User: A tryptophan heads a run of hydrophobic loop residues on my target, an ImmA/IrrE family metallo-endopeptidase from Burkholderiales.

The target sequence is: MNEPNQRYEFKGIRVSRLNAATIQQRAKRFGQIMKIGRRTRYEMAHFIERLSDYKICIDPVADEEWLFVTDGICTPEDLTIRMPESTYQRMCAGDQEAIGLLFHELGHLMLAHKAVLHNERSAPASPEEDAEWQADAFATCVLARMKLPEIGQLSFNFHYG

The starting minibinder is: MPEFNPNDAVYIEKYEDGSYTISLVDQITGEVLETIDVNNVEEAREVLAEYKGWYIHYFPRKKKKQ

Computed backbone of the complex, before any changes:
């Protein structure tokens, strides 16, 4: 038996498959509509205001009330993204990691993430069915429009303390 | 410790009195699998430490049931 004990381990909910090319196209369209470019990093407060024109709310939560279960929370039902107040302030100041978090959470909204029943045993699970993988792919494409590094590269350098 | 299931989500309801209800929900069927009531943010953090990596729905400012 040369079959390893490896199945894809989901990081988030299982969703309808989207390949990288489709996500790239949706991220490009989002960036065009929202006028995202390298200046956006330095005007994030104005970018947040533009999101409200599309009914999308960024709701900072006081740090002492933050639950720490995750770095950010997307609630698609009310089009609201929540993050700690300190993260929100870093995002408005142009912090690359905080900006990356925002676009990861926006990925959930823009890709319409909704759990799907998958009881097929003939098709192996893949990262293209993982909402967290898809949101990271979306965010990476948007960050590239801003000349910012990929999501994984943003967080790597802060693990050596 | 619950095992991660990509079809399940954690619903967090924060009430005006500072208490929380934390529910494990099957998102496909809508079935509430578990519910835990806690009185403050510190207790909520303790419960939620076991659910890191799970999909989270957070609903602040809920009114208590009549």
């Amino acid at each position: 038996m040369n079959e390893p004990n490896q199945r894809y381990e989901f990081k988030g909910i299982r969703v309808s498959r989207l390949n990288a090319a489709t996500i790239q196209q949706r991220a490009k369209r989002f960036g065009q509509i929202m006028k995202i470019g390298r200046r956006t990093r330095y005007e994030m407060a104005h970018f947040i205001e533009r999101l409200s024109d599309y009914k999308i709310c960024i709701d900072p939560v006081a740090d002492e009330e933050w639950l720490f279960v995750t770095d950010g929370i997307c609630t698609p039902e009310d089009l609201t993204i929540r993050m700690p107040e300190s993260t929100y302030q870093r995002m408005c100041a142009g912090d690359q990691e905080a900006i990356g978090l925002l676009f990861h959470e926006l990925g959930h909204l823009m890709l319409a993430h909704k759990a799907v029943l998958h009881n097929e045993r003939s098709a192996p699970a893949s990262p293209e069915e993982d909402a967290e993988w898809q949101a990271d792919a979306f965010a990476t494409c948007v960050l590239a429009r801003m000349k910012l590094p990929e999501i994984g590269q943003l967080s790597f350098n802060f693990h050596y303390g | 410790m619950p095992e991660f299931n990509p079809n399940d989500a954690v619903y967090i309801e924060k009430y005006e009195d500072g208490s929380y209800t934390i529910s494990l929900v099957d998102q496909i069927t809508g079935e509430v699998l578990e519910t835990i009531d806690v009185n403050n943010v510190e207790e909520a953090r303790e419960v939620l430490a076991e659910y890191k990596g799970w999909y989270i729905h957070y609903f602040p400012r809920k009114k208590k049931k009549q």

Model: Every structure and effect described here comes from a computed prediction of the interface, not from measurement. The starting binder has no reliable placement on the target, so its contacts are unknown.

User: In what direction, if any, would the binder substitutions Val41→Gly in the helix and Tyr58→Arg in strand 4 move binding?

Model: Downward, in the prediction. The placement remains uncertain, so no contact explains it.

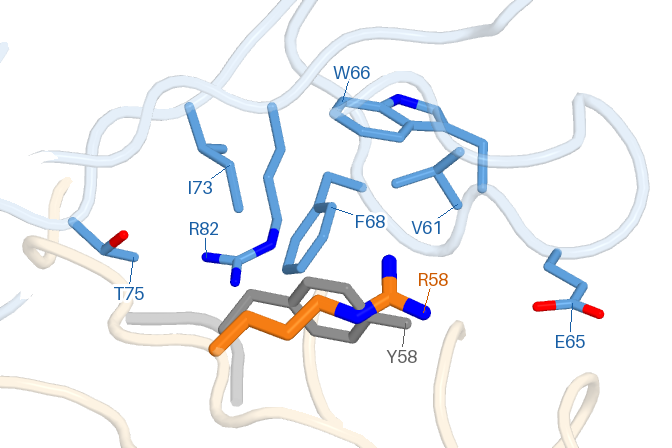
Tyr58→Arg with target Ile73, Thr75 and Arg82; the old side chain is gray, the new one orange and target residues blue. In every panel, a dashed line is a polar contact in that particular model; some don't hold up in repeat predictions, and the text doesn't count them.

User: Do Tyr51→Trp in the helix and Lys52→Ala just beyond it tend to improve or spoil binding?

Model: They seem to do neither in the model. The binder still finds no definite position, and the start is kept.

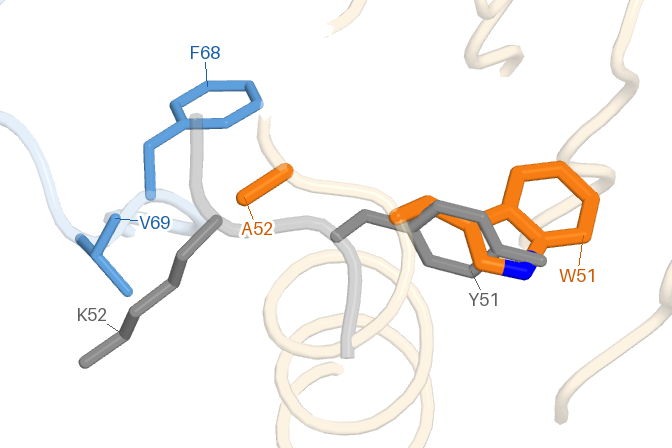
Tyr51→Trp and Lys52→Ala with target Phe68 and Val69.

User: Tell me what Phe4→Asn in a loop and Arg45→Met in the helix do to affinity.

Model: They lower predicted affinity, with no trustworthy contacts to say why.

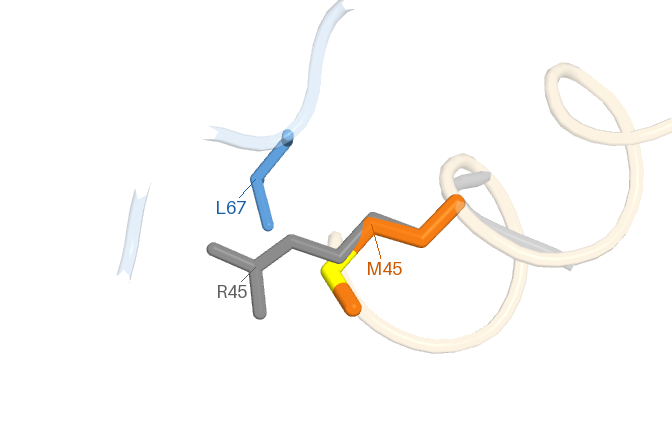
Arg45→Met with target Leu67, the old binder overlaid on the new pose.

User: Which binds more tightly, the start or a variant with Phe4→Ala and, in strand 1, Ile12→Tyr?

Model: The start is expected to, although neither docks convincingly.

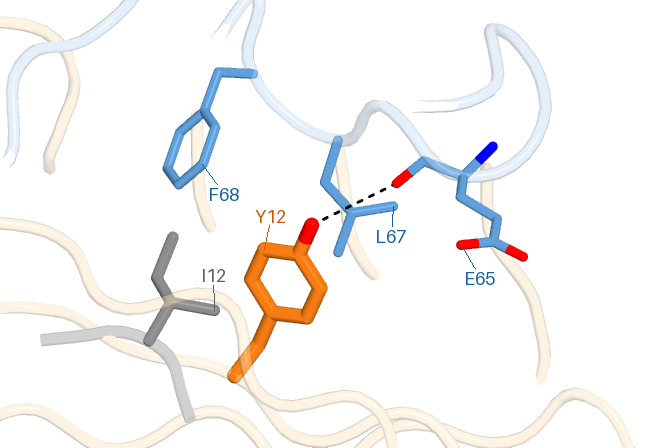
Ile12→Tyr with target Glu65, Leu67 and Phe68.

User: Is Ile28→Tyr, in a loop, with Arg45→Asp an improvement?

Model: No, a predicted regression, again without a dependable complex to interpret.

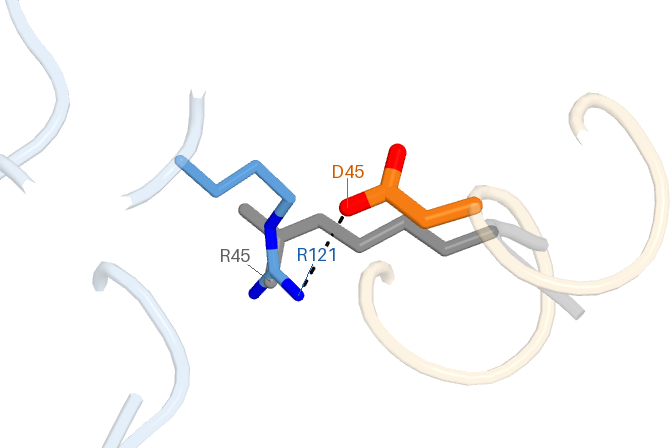
Arg45→Asp with target Arg121, the old binder overlaid on the new pose.

User: Do Asp8→Leu in strand 1 and Tyr20→Phe in strand 2 do anything at all?

Model: Not really; computed binding is about the same, so neither is kept. This variant can be placed, however, with Phe20 against target Leu67 and Leu8 making no consistent contact.

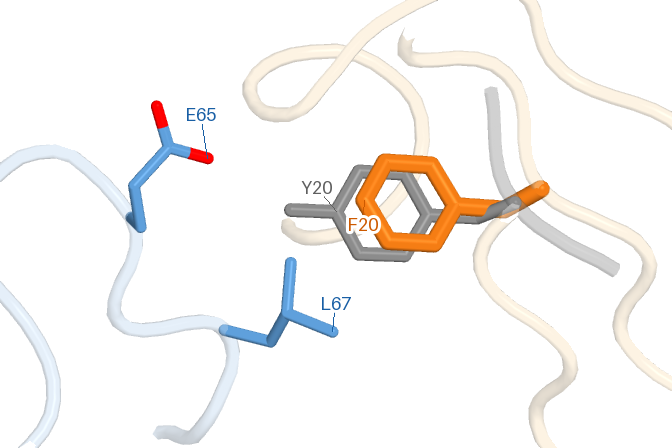
Tyr20→Phe with target Glu65 and Leu67.

User: Which way would Lys14→Leu in strand 1 and Arg45→Lys move binding?

Model: Downward, as modelled, with the contacts unresolved. The start remains the best design so far.

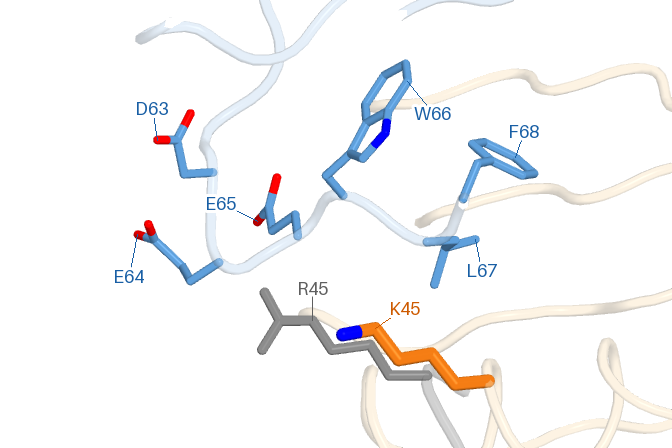
Arg45→Lys with target Glu64, Trp66 and Leu67.

User: Do Gln27→Glu in a loop and Phe59→Tyr in strand 4 improve or spoil binding?

Model: They improve predicted binding, and both carry forward. The binder now docks clearly, with Glu27 against target Ala115 and Tyr59 hydrogen-bonding to target Glu77. Tyrosine's added hydroxyl plausibly suits that carboxylate, but either substitution could be responsible.

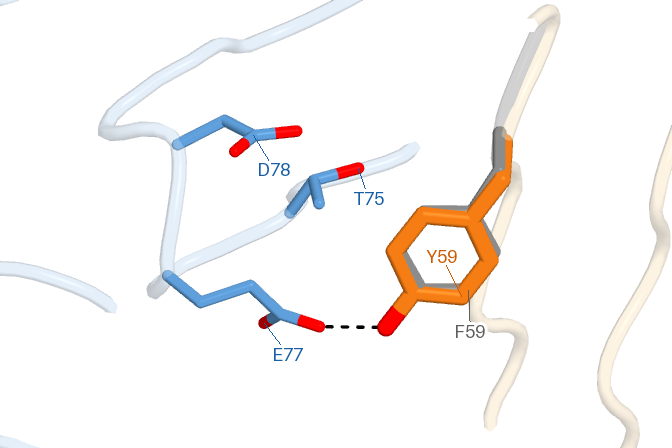
Phe59→Tyr with target Thr75, Glu77 and Asp78.

User: In strand 4, Ile56 rests on target Val69 and Ile73, while His57 grazes target Glu77. Tell me what Ile56→Val and His57→Arg do to affinity.

Model: They raise predicted affinity, giving the best design so far. Val56 keeps both neighbors and adds target Thr70, while Arg57 forms a salt bridge with target Glu77. A closer fit, charge pairing or both may contribute.

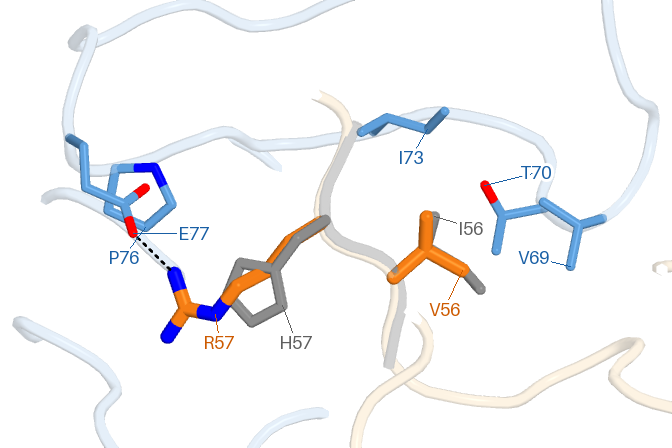
Ile56→Val and His57→Arg with target Val69, Thr70, Ile73 and Glu77.

User: In the binder's loops, Asn7 brushes target Arg14 and Asn39 has no stable partner. Which binds more tightly, the Asn7→Gln, Asn39→Asp variant or the best design so far?

Model: The best design so far, by a wide predicted margin. Gln7 skims target Val116 and His118, and Asp39 stays unengaged. Binder Tyr59 gains contact with target Thr75, but binder Arg61 nears target Arg82, so repulsion may contribute.

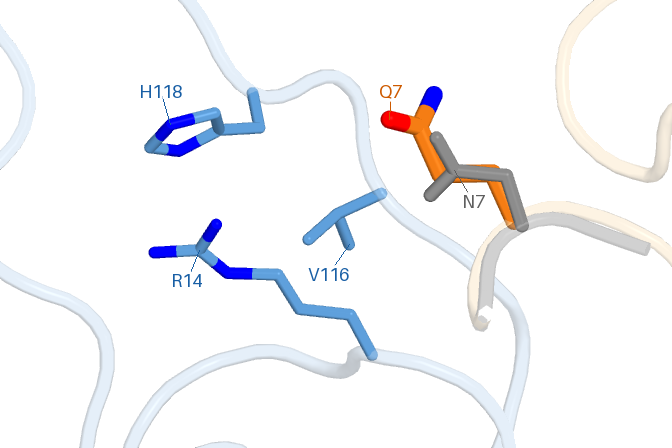
Asn7→Gln with target Arg14, Val116 and His118.

User: Helix residue Ala44 just reaches target Leu67, and loop residue Tyr55 lies against target Ile13. Is Ala44→Phe with Tyr55→Gly an improvement?

Model: No, a large predicted regression, and the binder loses its defined position. Phenylalanine might crowd the interface, or glycine might loosen the loop.

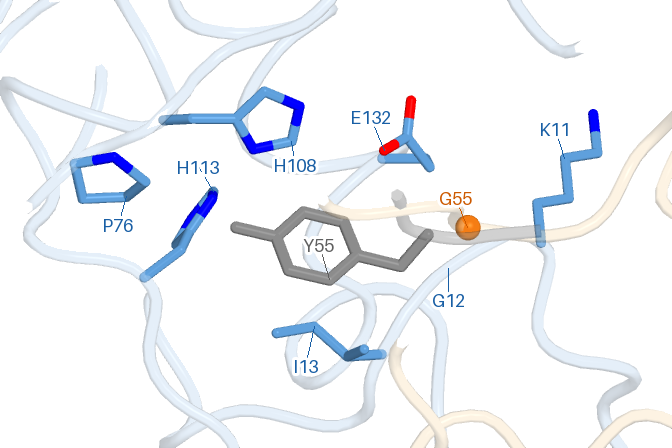
Tyr55→Gly with target Gly12 and Ile13, overlaid on the earlier design's pose.

User: Arg45 hydrogen-bonds to the backbone of target Glu64 and Trp66 and leans on target Leu67 and Phe68. Pro60, in strand 4, meets target Arg82. Do Arg45→Val and Pro60→Asp affect binding at all?

Model: Yes, they greatly weaken modelled binding, leaving no reliable placement. Valine's side chain cannot make those hydrogen bonds, though losing proline may also matter.

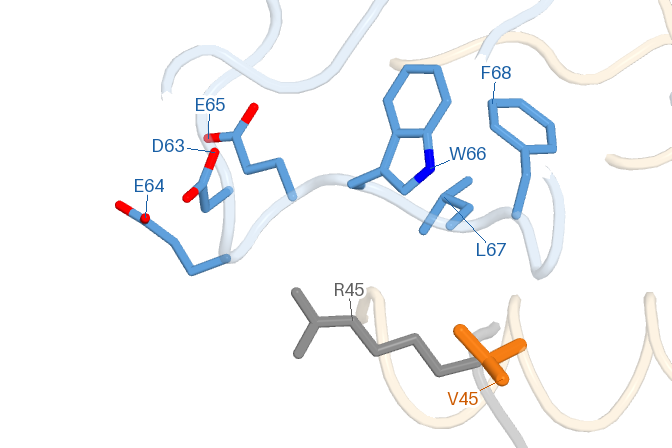
Arg45→Val with target Glu64, Trp66, Leu67 and Phe68.

User: Ala44 grazes target Leu67, and Val56 sits against target Val69, Thr70 and Ile73. Where would Ala44→Glu and Val56→Ile move binding?

Model: Sharply downward in the prediction, with docking now uncertain. Isoleucine allows docking in an earlier design, so suspicion falls on placing a charge beside the target's leucine.

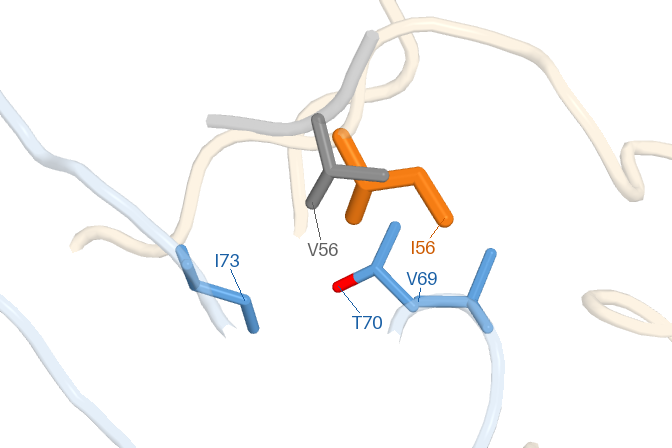
Val56→Ile with target Val69, Thr70 and Ile73, overlaid on the earlier design's pose.

User: Helix residue Leu48 contacts target Leu67 and Val69, and Tyr59 hydrogen-bonds to target Glu77. Do Leu48→Val and Tyr59→Phe help or spoil binding?

Model: They are expected to spoil it badly, and no clear complex emerges. Shorter hydrophobic reach and the missing hydroxyl are both plausible causes.

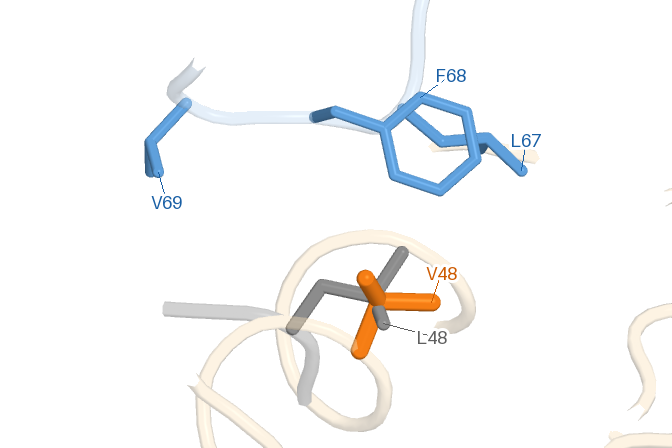
Leu48→Val with target Leu67, Phe68 and Val69.

User: Along the helix, Val41 meets target Glu65 and Tyr51 brushes target Val69. Tell me what Val41→Ala and Tyr51→Arg do to affinity.

Model: They lower computed affinity greatly, and the binder shifts. Ala41 only grazes target Leu67, and Arg51 has no lasting partner. Binder Ile12 and Leu48 gain target Phe68, and Ala44 settles on target Leu67, but binder Phe4, Arg45 and Leu48 lose target Phe10, Phe68 and Val69, respectively. The new packing apparently fails to compensate.

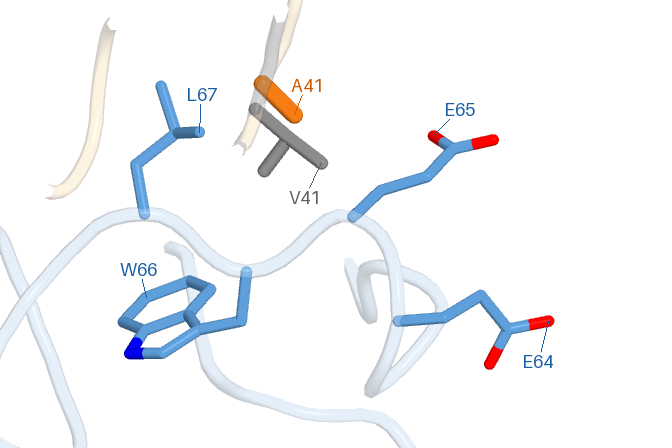
Val41→Ala with target Glu65 and Leu67.

User: Ile28 lies against target Ala115, Val116 and Leu117, and Tyr55 against target Ile13. Which binds more tightly, the Ile28→Val, Tyr55→Ser variant or the best design so far?

Model: The variant is predicted to, and it carries forward. Val28 keeps the same partners, while Ser55 lightly touches target Gly12 and Ile13. Binder Pro6 gains target Arg14, and Arg57 meets target Thr75 and hydrogen-bonds to the backbone of target Cys74. Smaller side chains may let the binder settle closer, although the variant with Gly55 cautions against assuming smaller is better.

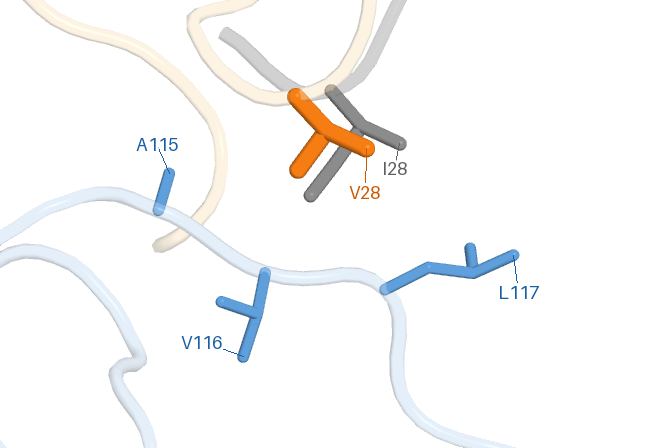
Ile28→Val with target Ala115, Val116 and Leu117.

User: Tyr20 rests on target Leu67, and Arg45 still holds the backbone of target Glu64 and Trp66. Is Tyr20→Glu with Arg45→Thr an improvement?

Model: No, a severe predicted regression, without a dependable placement. Glutamate probably suits the leucine poorly, and threonine lacks arginine's reach; their effects cannot be separated.

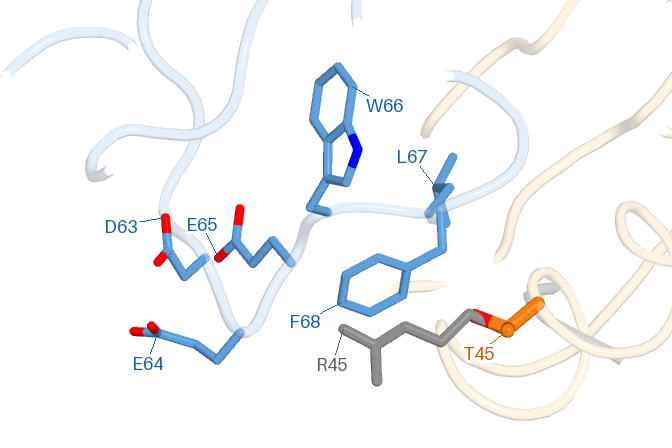
Arg45→Thr with target Glu64, Trp66 and Leu67, overlaid on the earlier design's pose.

User: With Arg45 on that backbone and Val56 against target Val69, Thr70 and Ile73, do Arg45→Met and Val56→Thr do anything?

Model: Yes, they weaken modelled binding greatly, and docking becomes unclear. Methionine lacks arginine's hydrogen-bond donors, while threonine brings a hydroxyl to a largely nonpolar patch. Either could hurt.

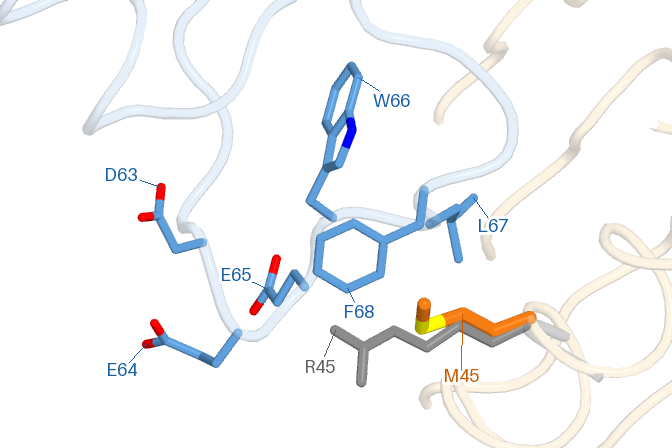
Arg45→Met with target Glu64, Trp66 and Leu67, overlaid on the earlier design's pose.

User: Lys63 and Lys65, in the binder's tail, have no persistent target contact. In what direction would Lys63→His and Lys65→Pro move binding?

Model: Upward, in the prediction, and both are kept. Neither new residue engages the target steadily. Binder Arg57 loses its bond to target Cys74, and Pro60 leaves target Arg82, so the contacts do not explain the gain.

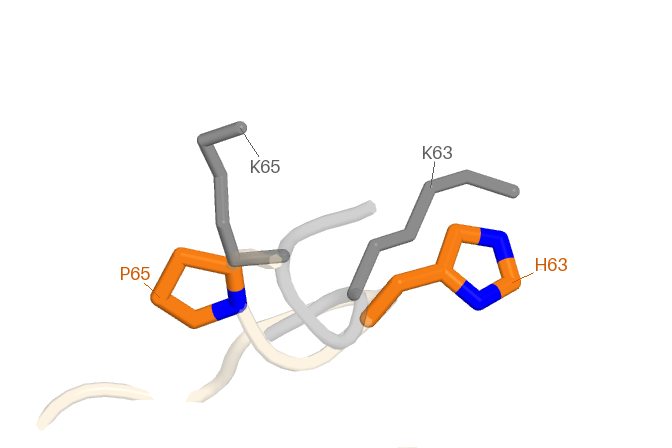
Lys63→His and Lys65→Pro, with no target residue near enough to draw.

User: Which design is best overall, and what does this target want?

Model: The best combines Gln27→Glu, Ile28→Val, Tyr55→Ser, Ile56→Val, His57→Arg, Phe59→Tyr, Lys63→His and Lys65→Pro. It has a confidently modelled interface and far better predicted binding than the start.

Its sequence is: MPEFNPNDAVYIEKYEDGSYTISLVDEVTGEVLETIDVNNVEEAREVLAEYKGWSVRYYPRKHKPQ

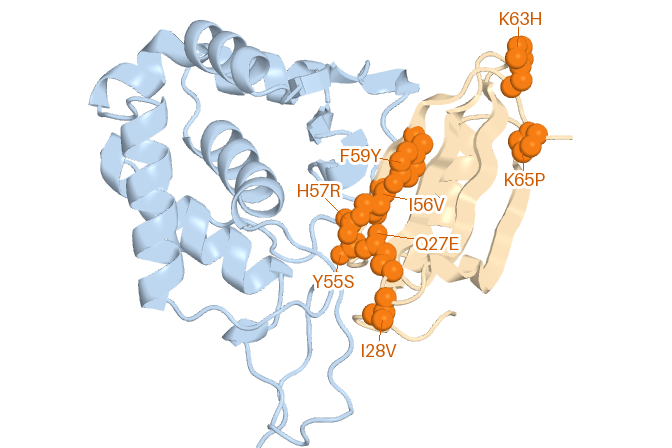
The final complex, with the target pale blue, the binder pale orange and substituted side chains as orange spheres.

The predictions favor hydrophobic cover for target Leu67, Val69 and Ile73, supplied by binder Ile12, Tyr20, Leu48, Val56 and Tyr58. Nonpolar binder loop residues extend the interface, with Phe4 and Pro6 around target Phe10, and Val28 on target Ala115 through Leu117.

They also favor polar groups that reach specific partners: binder Arg45 for the backbone of target Glu64 and Trp66, Lys14 for target Glu65, and Tyr59 for target Glu77. Binder Arg57 ends up against target Thr75 and Pro76.

The predictions disfavor replacing binder Arg45, shortening Val41 or Leu48, adding bulk at binder position 44, or putting acidic residues beside target Leu67. Because the substitutions come in pairs, each of these preferences remains an inference.